A helical surface that mixes oily side chains with charged ones poses a problem for any binder, because the two kinds behave very differently when water is displaced from them. Such was the site on a phosphopantetheine-binding protein from Sphingobacterium sp. ML3W, and the binder was a nanobody. Every structure and outcome described here was computed, and none was measured.

Target sequence: MPDPDEGLLGTGTEYVGARNAVESLLVLIWEEVLGRSGIGIHDNFFDLGGNSLKAMELSLLVRKKIDAKIDLRKLFLHADIESLAAEIDHALWFGKADNVKTDDENKTYISV

Starting nanobody: EVQLVESGGGLVQAGGSLRLSCVASGITGIGPLAAWYRQPPGNERDWVATIFGELTASADSVKGRFTVSRDNAKNTLYLQMNSLEPEDTATYYCWDGSRRIWGQGTLVTVSS

This is the structural model for those sequences.
């Protein structure tokens, strides 16, 4: 069972668990891909051992398991769960508003 | 136009169980991203559990006691609540992440 740091070792990053549905999904997925537990919404994917190969693995797992596509460029831009969850919330809302859909938009999917 | 209706709430003794249900009106049912939240008396609404496709997650406070599930044939989202404690007393809300809508809530009261 992991012990959260008090923030002194993490230089200001304290554990904050998921606070909503989208954040909870991202914690689940990151724990599976990174092989870790106790991931907080302020943790950085790459500080936890993520890299471009694991980001591709994440994208493939999400596509395979839930038939959703993730834009890897957005994942690299928003490397913590809080930020990625906000982007995903925006994309879910924005995709339903039938905005720009000139690419592969016949299907709702999660963007990171 | 689409409404979520929760049911199954009521008064239950500590240690007891309840199963909440959430049904969406309309043809499409509840979207792939759905969740349960709860609002204890006098407090803010807290995340309880999420389901996205086959993935589920639960808040630490209910992990091991509450299970979210769905029955696609009945277009119904469930929350199985076991080992209920007085602190679980709250109005429970169903949330559809795809439409970003809430149900009206169902009251659960756990007495000692």
């Amino acid at each position: 069972m992991p012990d959260p740091d008090e923030g002194l070792l993490g230089t200001g990053t304290e554990y904050v668990g998921a606070r909503n549905a989208v954040e909870s999904l991202l914690v689940l997925i990151w724990e599976e891909v990174l092989g870790r537990s106790g991931i907080g919404i302020h943790d950085n994917f790459f500080d936890l051992g993520g890299n471009s190969l694991k980001a591709m693995e994440l994208s493939l797992l999400v596509r395979k398991k839930i038939d959703a596509k993730i834009d890897l460029r957005k994942l690299f831009l928003h490397a913590d769960i809080e930020s990625l969850a906000a982007e995903i919330d925006h994309a879910l809302w924005f995709g339903k508003a039938d905005n720009v859909k000139t690419d592969d938009e016949n299907k709702t999917y999660i963007s990171v | 136009e689409v409404q979520l209706v929760e049911s199954g709430g009521g008064l239950v003794q500590a240690g007891g169980s309840l199963r909440l249900s959430c049904v969406a009106s309309g043809i499409t049912g509840i979207g792939p991203l759905a969740a349960w939240y709860r609002q204890p008396p006098g407090n803010e609404r807290d995340w309880v559990a999420t389901i996205f496709g086959e993935l589920t997650a639960s808040a630490d406070s209910v992990k091991g006691r509450f299970t979210v599930s769905r029955d696609n044939a009945k277009n119904t989202l469930y929350l199985q609540m076991n080992s209920l404690e007085p602190e679980d007393t709250a109005t429970y809300y169903c949330w559809d992440g795809s439409r970003r809508i809430w149900g009206q809530g169902t009251l659960v009261t756990v007495s000692s």

Residues are numbered sequentially along each chain, without an antibody numbering scheme. In the starting model, the nanobody's framework residues Tyr37 and Trp47 lay against the target between Ala18 and Ser24, while CDR1 and CDR2 covered the target's Leu25, Leu28 and Ile66. Each variant was built from, and compared with, the current lead, which was at first this design.

The first variant was L33D+T50D. The binder's Leu33, in CDR1, had rested on the target's Leu25, while Thr50, in CDR2, had touched Ala21 and Leu25 and formed a hydrogen bond with Ser24. Checked in silico, the pair looked like a large downgrade. No reliable pose emerged, plausibly because carboxylates are costly to bury against nonpolar side chains.

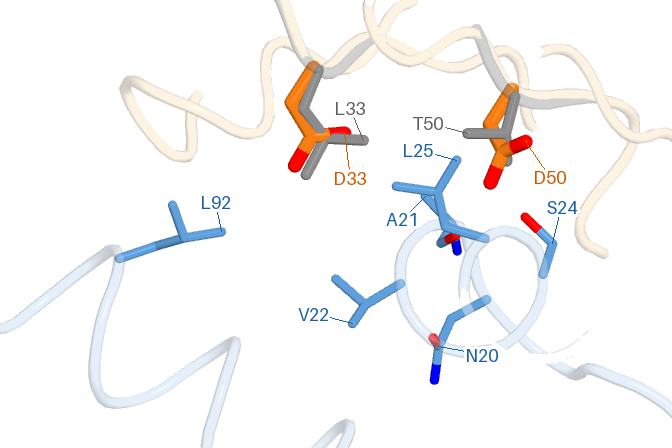
L33D+T50D laid onto the earlier pose near the target's Ala21, Ser24 and Leu25, with old side chains gray, new ones orange and target residues blue. Only one of the repeated predictions is pictured each time, with dashes for its possible hydrogen bonds; the description keeps to bonds found in a majority of the models.

In A57T+R100S, the CDR2 residue Ala57 had touched the target's Leu28, and Arg100 of CDR3 had paired with its Asp89 and lain against Trp93. What the changes did, basically, was leave predicted binding as it was, and the lead stood. Thr57 met Ser24 instead, and Ser100 found no stable partner, suggesting that the arginine's salt bridge had been dispensable.

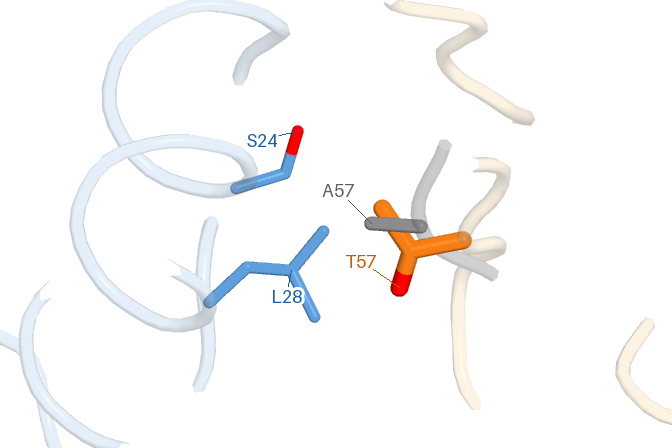
A57T beside the target's Ser24 and Leu28.

F52E+S98K replaced Phe52 of CDR2, which had covered the target's Leu25 and Ile66, and Ser98 of CDR3, which had only grazed Lys96. On this prediction, the pair would make binding stronger, and it became the current lead. The nanobody shifted: Glu52 stayed against Leu25 and formed a salt bridge with the target's Lys65, Lys98 reached the target's Asp67, and the binder's Leu33 gained Ile66. Both new charges thus lay near opposite ones, a likely source of the gain, although their shares could not be separated.

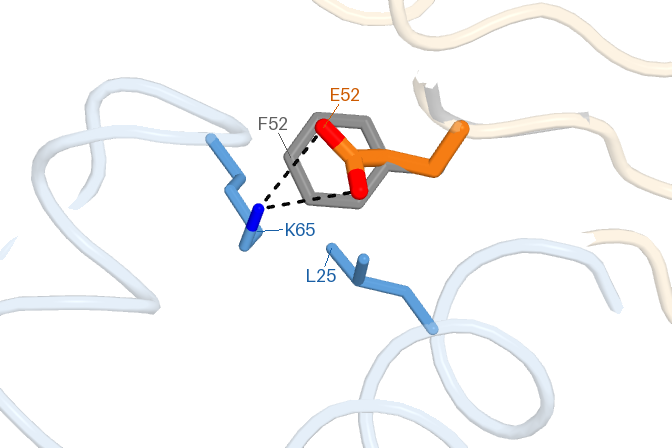
F52E, with the old binder laid onto the new pose, beside the target's Leu25 and Lys65.

L33I+K98Y altered the leucine that now spanned the target's Leu25 and Ile66, and the lysine beside its Asp67. The changes rendered the modelled binder less potent at binding the target. The pose moved, with Ile33 keeping the same partners and Tyr98 lying on Ile66 and Asp67. Removing the positive charge near the aspartate may have hurt, as may the different branching of isoleucine.

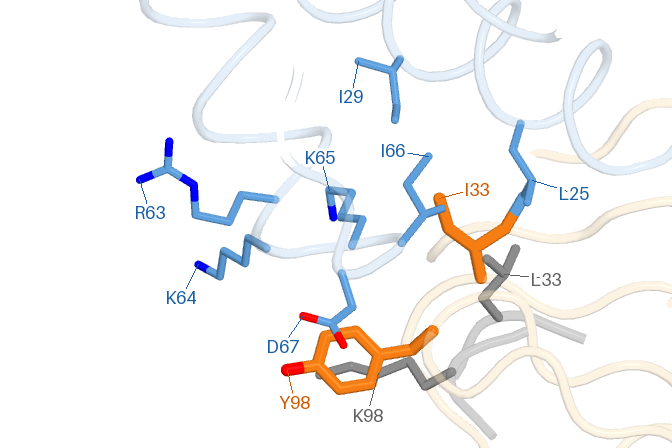
L33I+K98Y near the target's Leu25, Ile66 and Asp67.

Next came T50I+L55Q, both in CDR2. In the current lead, Thr50 was hydrogen-bonded to the target's Ser24, and Leu55 leaned on its Leu28. The computed result was a severe downgrade, without a trustworthy pose. Isoleucine branches as threonine does but has no hydroxyl, so loss of the bond to Ser24 was one possible cause; glutamine's poorer cover for Leu28 was another.

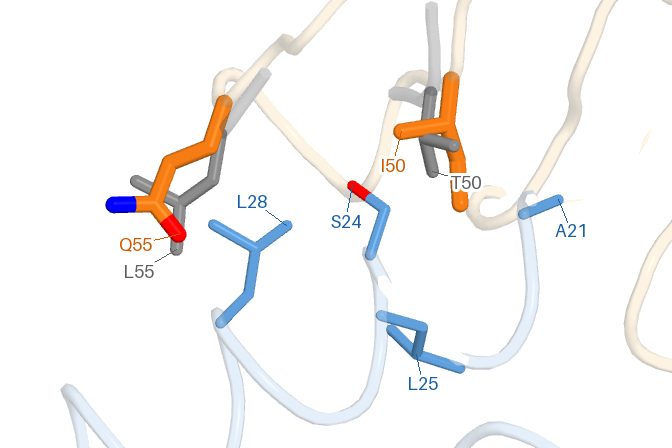
T50I+L55Q near the target's Ala21, Ser24, Leu25 and Leu28.

A35S+G97A enlarged two small residues: Ala35 of CDR1, just within reach of the target's Ala21, and Gly97 of CDR3, which brushed Ile66. The effect was to reduce predicted binding sharply, and the nanobody could not be placed with confidence. Such faint contacts did not explain the loss. Space may have been tight, or the loop may have needed a backbone shape that glycine adopts more easily.

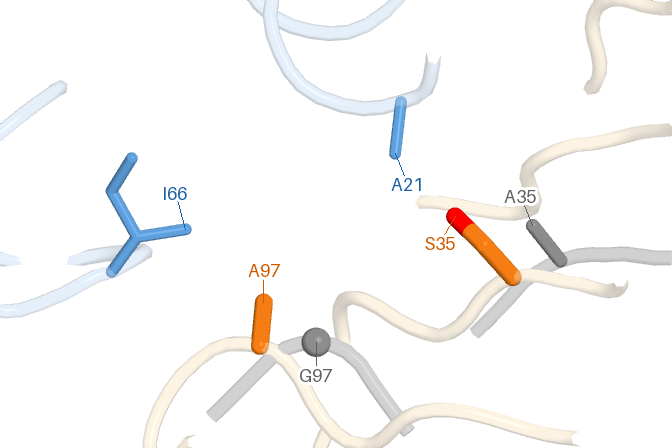
A35S+G97A beside the target's Ala21 and Ile66.

T50L+W95D exchanged the threonine bonded to the target's Ser24 and the CDR3 tryptophan that rested on its Ala21. On this prediction, binding would be far weaker. No dependable pose was found. The variant gave up a hydroxyl and put a small charged group where a broad ring had been, and either could have undermined this part of the interface.

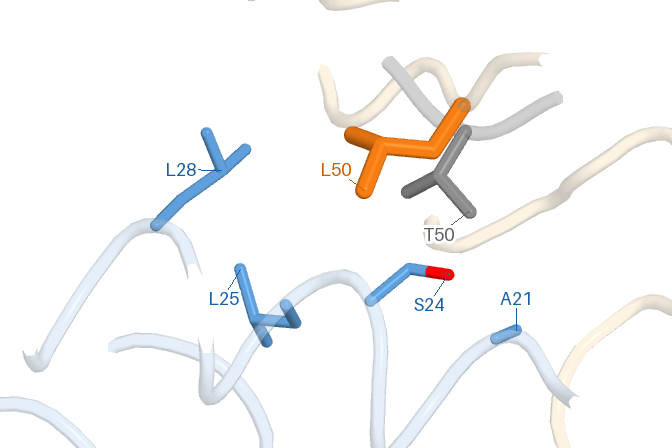
T50L among the target's Ala21, Ser24, Leu25 and Leu28.

R100K+I101P lay in CDR3, where Arg100 now touched the target's Leu92 and Ile101 had no lasting contact. The pair rendered the binder neither more nor less potent in the model, and was not kept. Neither new residue held on to the target, which suggested that this end of the loop contributed little.

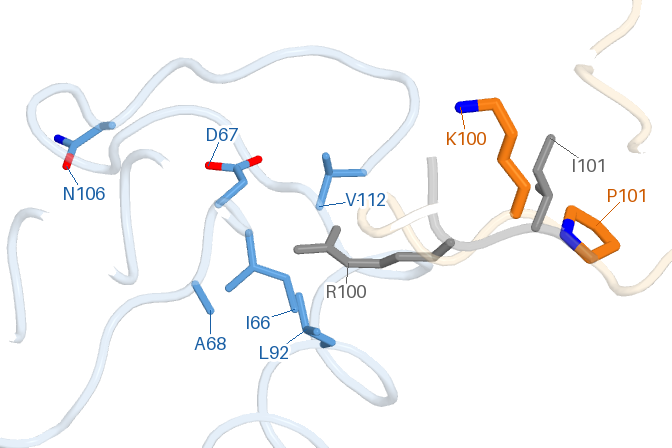
R100K+I101P near the target's Ile66, Asp67 and Leu92.

L33I+R100Q changed the binder's leucine on the target's Leu25 and Ile66 together with its arginine on Leu92. Checked in silico, this looked like a downgrade. Gln100 touched Leu92 and Lys96 and made a backbone hydrogen bond to the latter, but Ile33 retained only Leu25. Both variants containing Ile33 had fallen behind, hinting that leucine's shape suited this hydrophobic patch better.

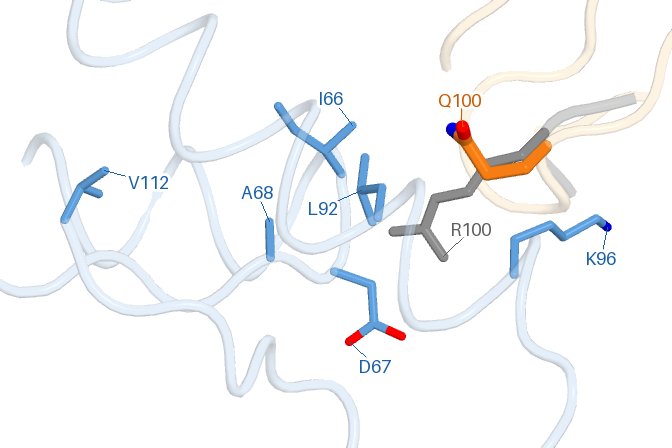
R100Q near the target's Leu92 and Lys96.

T50E+L55I again altered the threonine bonded to the target's Ser24 and the leucine on its Leu28. What this did was cut predicted binding steeply, leaving no credible pose. Leucine to isoleucine is chemically the milder change, so the likelier cause was a long, charged glutamate forced among Ala21, Ser24 and Leu25.

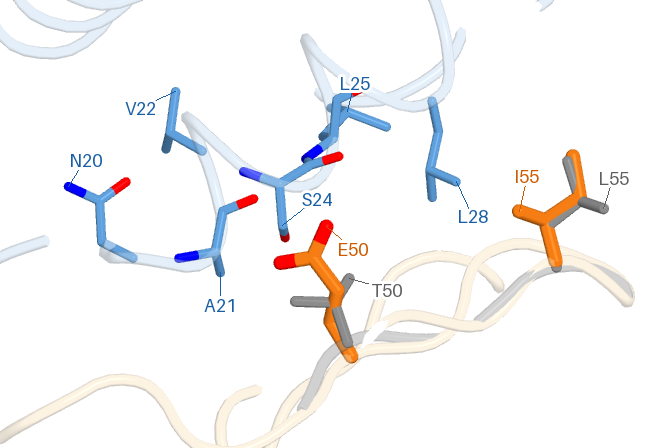
T50E+L55I laid onto the earlier pose near the target's Ala21, Ser24, Leu25 and Leu28.

E52L+R100Q replaced the glutamate that touched the target's Leu25 and paired with its Lys65, along with the arginine on Leu92. On this prediction, the changes would make binding much weaker. The pose shifted, and Gln100 again bonded to Lys96. Leu52 still touched Leu25 and Lys65 but could form no salt bridge, so hydrophobic contact alone appeared a poor substitute for the charge.

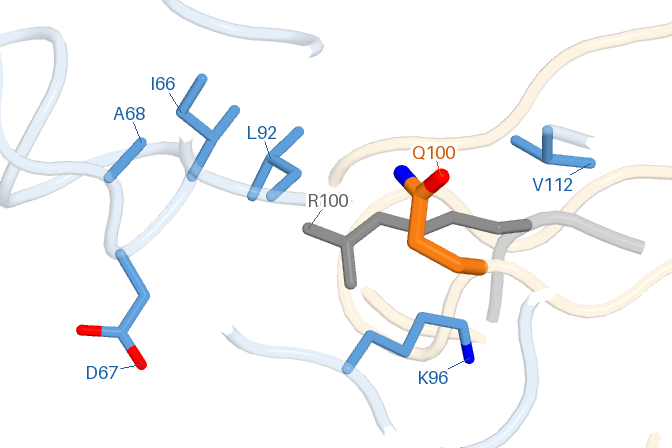
R100Q near the target's Leu92 and Lys96.

In G31S+L55R, Gly31 of CDR1 had made no consistent contact, and Leu55 had lain on the target's Leu28. The pair rendered the modelled binder more potent, and it became the current lead. Arg55 still covered Leu28, but also hydrogen-bonded to its backbone and formed salt bridges with the target's Glu31 and Glu32. Ser31 stayed clear of the target, so the arginine probably supplied the gain: its hydrocarbon stem could do the leucine's work while its charged tip reached the acids.

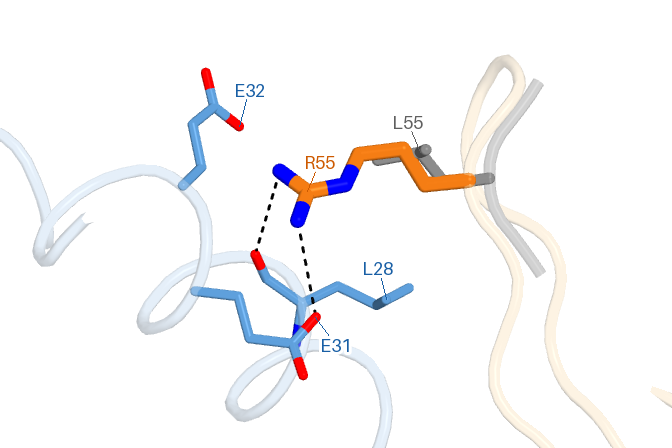
L55R beside the target's Leu28, Glu31 and Glu32.

E52T+A57E removed the glutamate on the target's Leu25 and Lys65, and introduced one in place of the alanine on Leu28. Checked in silico, it looked like a major downgrade. Thr52 kept only Leu25, Glu57 lay on Ser24 and Leu28, and Arg100 lost a hydrogen bond it had been making to the backbone of Ile66. Losing the Lys65 salt bridge was again a likely cause, and Glu57 may also have been repelled by the target's nearby Glu31.

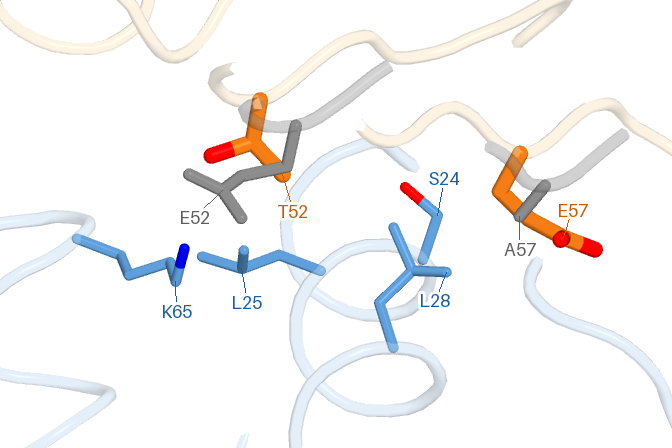
E52T+A57E near the target's Ser24, Leu25, Leu28 and Lys65.

R55K+A57K put lysines in place of the arginine that engaged the target's Leu28, Glu31 and Glu32 and the alanine beside Leu28. What the changes did, basically, was leave computed binding where it stood, and the lead was retained. Lys55 kept Leu28 and Glu32 but lost the backbone hydrogen bond, while Lys57 touched Val27 and Leu28 and took over the salt bridge to Glu31. The two lysines seemed to share the job of one arginine.

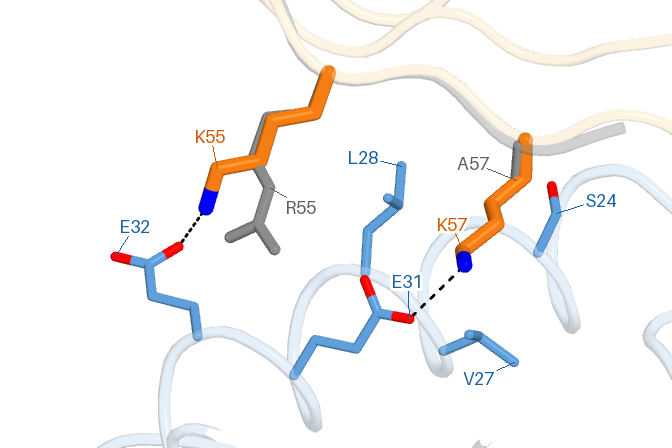
R55K+A57K near the target's Val27, Leu28, Glu31 and Glu32.

T50F+R100H placed rings where the threonine had bonded to the target's Ser24 and the arginine had touched Leu92 and bonded to the backbone of Ile66. On this prediction, binding would be weaker. His100 preserved its bond and lay on Ile66, Leu92 and Lys96. Phe50 spread over Ala21, Ser24, Leu25 and Leu28, but without the hydrogen bond; meanwhile Glu52 left Leu25, and Arg55 lost its bond to Leu28. The bulky ring may have gained contacts at its neighbors' expense.

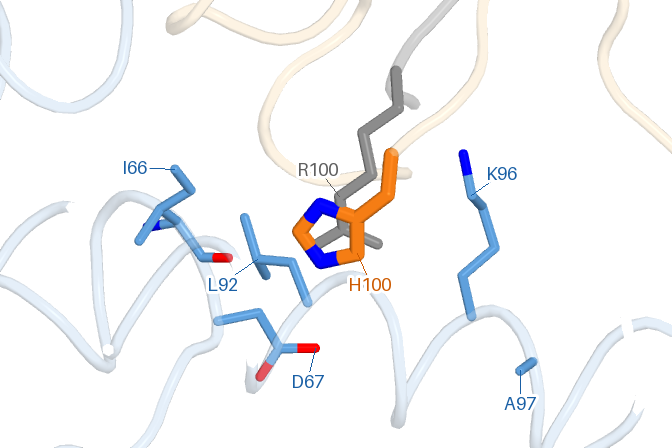
R100H near the target's Ile66, Leu92 and Lys96.

A57L+R100Q changed the alanine on the target's Leu28 and the arginine that met its Ile66 and Leu92. The pair rendered the binder more potent in the model, and it became the current lead. Leu57 settled on Ser24 and Val27, while Gln100 kept only Leu92. Since glutamine added no contact and had appeared in two poorer variants, the larger hydrophobic side chain at 57 was the more probable source of the gain.

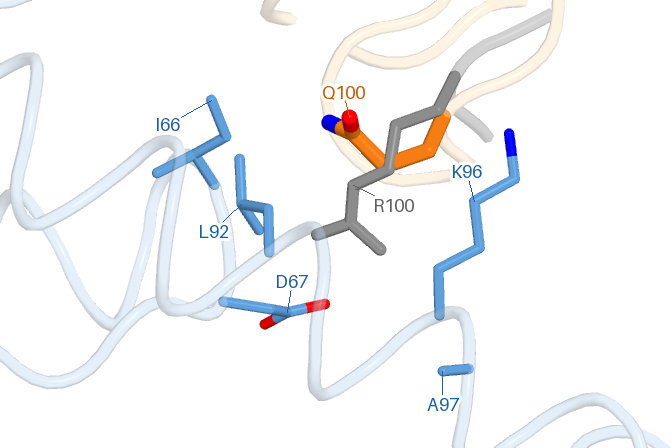
R100Q near the target's Ile66 and Leu92.

E52Y+R55P replaced the glutamate on the target's Leu25 and Lys65, and the arginine that now touched Leu28 and Glu32 and bonded to the Leu28 backbone. Checked in silico, the pair looked like a severe downgrade. In a shifted pose, Tyr52 touched Leu25 and Lys65 without a salt bridge, and Pro55 retained only its contact with Leu28. Both charges were gone from CDR2, which probably explained the loss, although proline may also have distorted the loop.

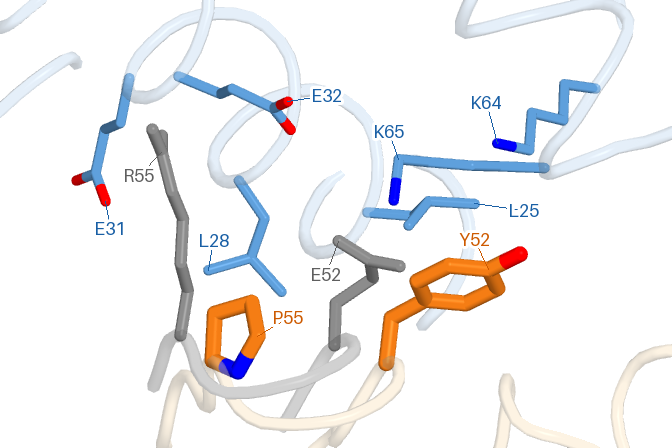
E52Y+R55P near the target's Leu25, Leu28, Glu32 and Lys65.

The best design therefore carried G31S+F52E+L55R+A57L+S98K+R100Q. It was predicted to bind far better than the starting nanobody, and its interface was modelled with confidence.

Final nanobody: EVQLVESGGGLVQAGGSLRLSCVASGITGISPLAAWYRQPPGNERDWVATIEGERTLSADSVKGRFTVSRDNAKNTLYLQMNSLEPEDTATYYCWDGKRQIWGQGTLVTVSS

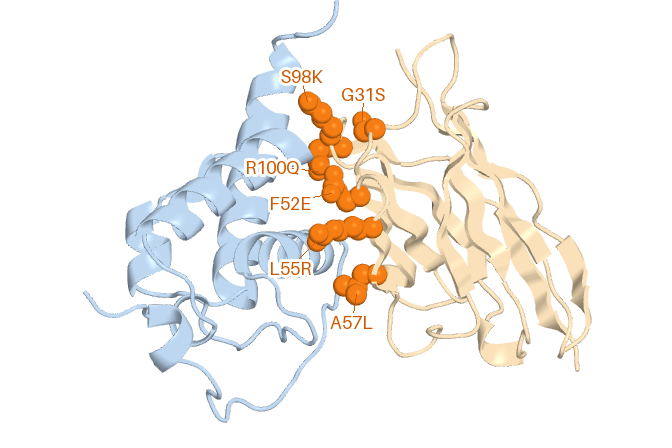
The final complex, with the target pale blue, the binder pale orange and the side chains that differ from the start shown as orange spheres.

The predictions favored a largely nonpolar center bordered by complementary charges. In the center, the binder's Tyr37, Trp47 and Trp95 gathered around the target's Ala21, Leu33 covered Leu25 and Ile66, and Leu57 covered Ser24 and Val27. Position 50 appeared to need a small side chain able to hydrogen-bond to Ser24, since every variant that replaced the threonine fared worse. At the border, the models favored glutamate at 52 for the target's Lys65, lysine at 98 for its Asp67, and a long, positive side chain at 55 to lie across Leu28 toward Glu31 and Glu32. Position 100 seemed tolerant, and position 31 made no lasting contact.

The predictions argued against acids in the center, isoleucine at 33, enlarging Ala35 and Gly97 together, and giving up the salt bridge at 52, even for a residue touching the same partners. Because the changes always came in pairs, each of these preferences remained an inference, best supported where several variants agreed, as at positions 50 and 52.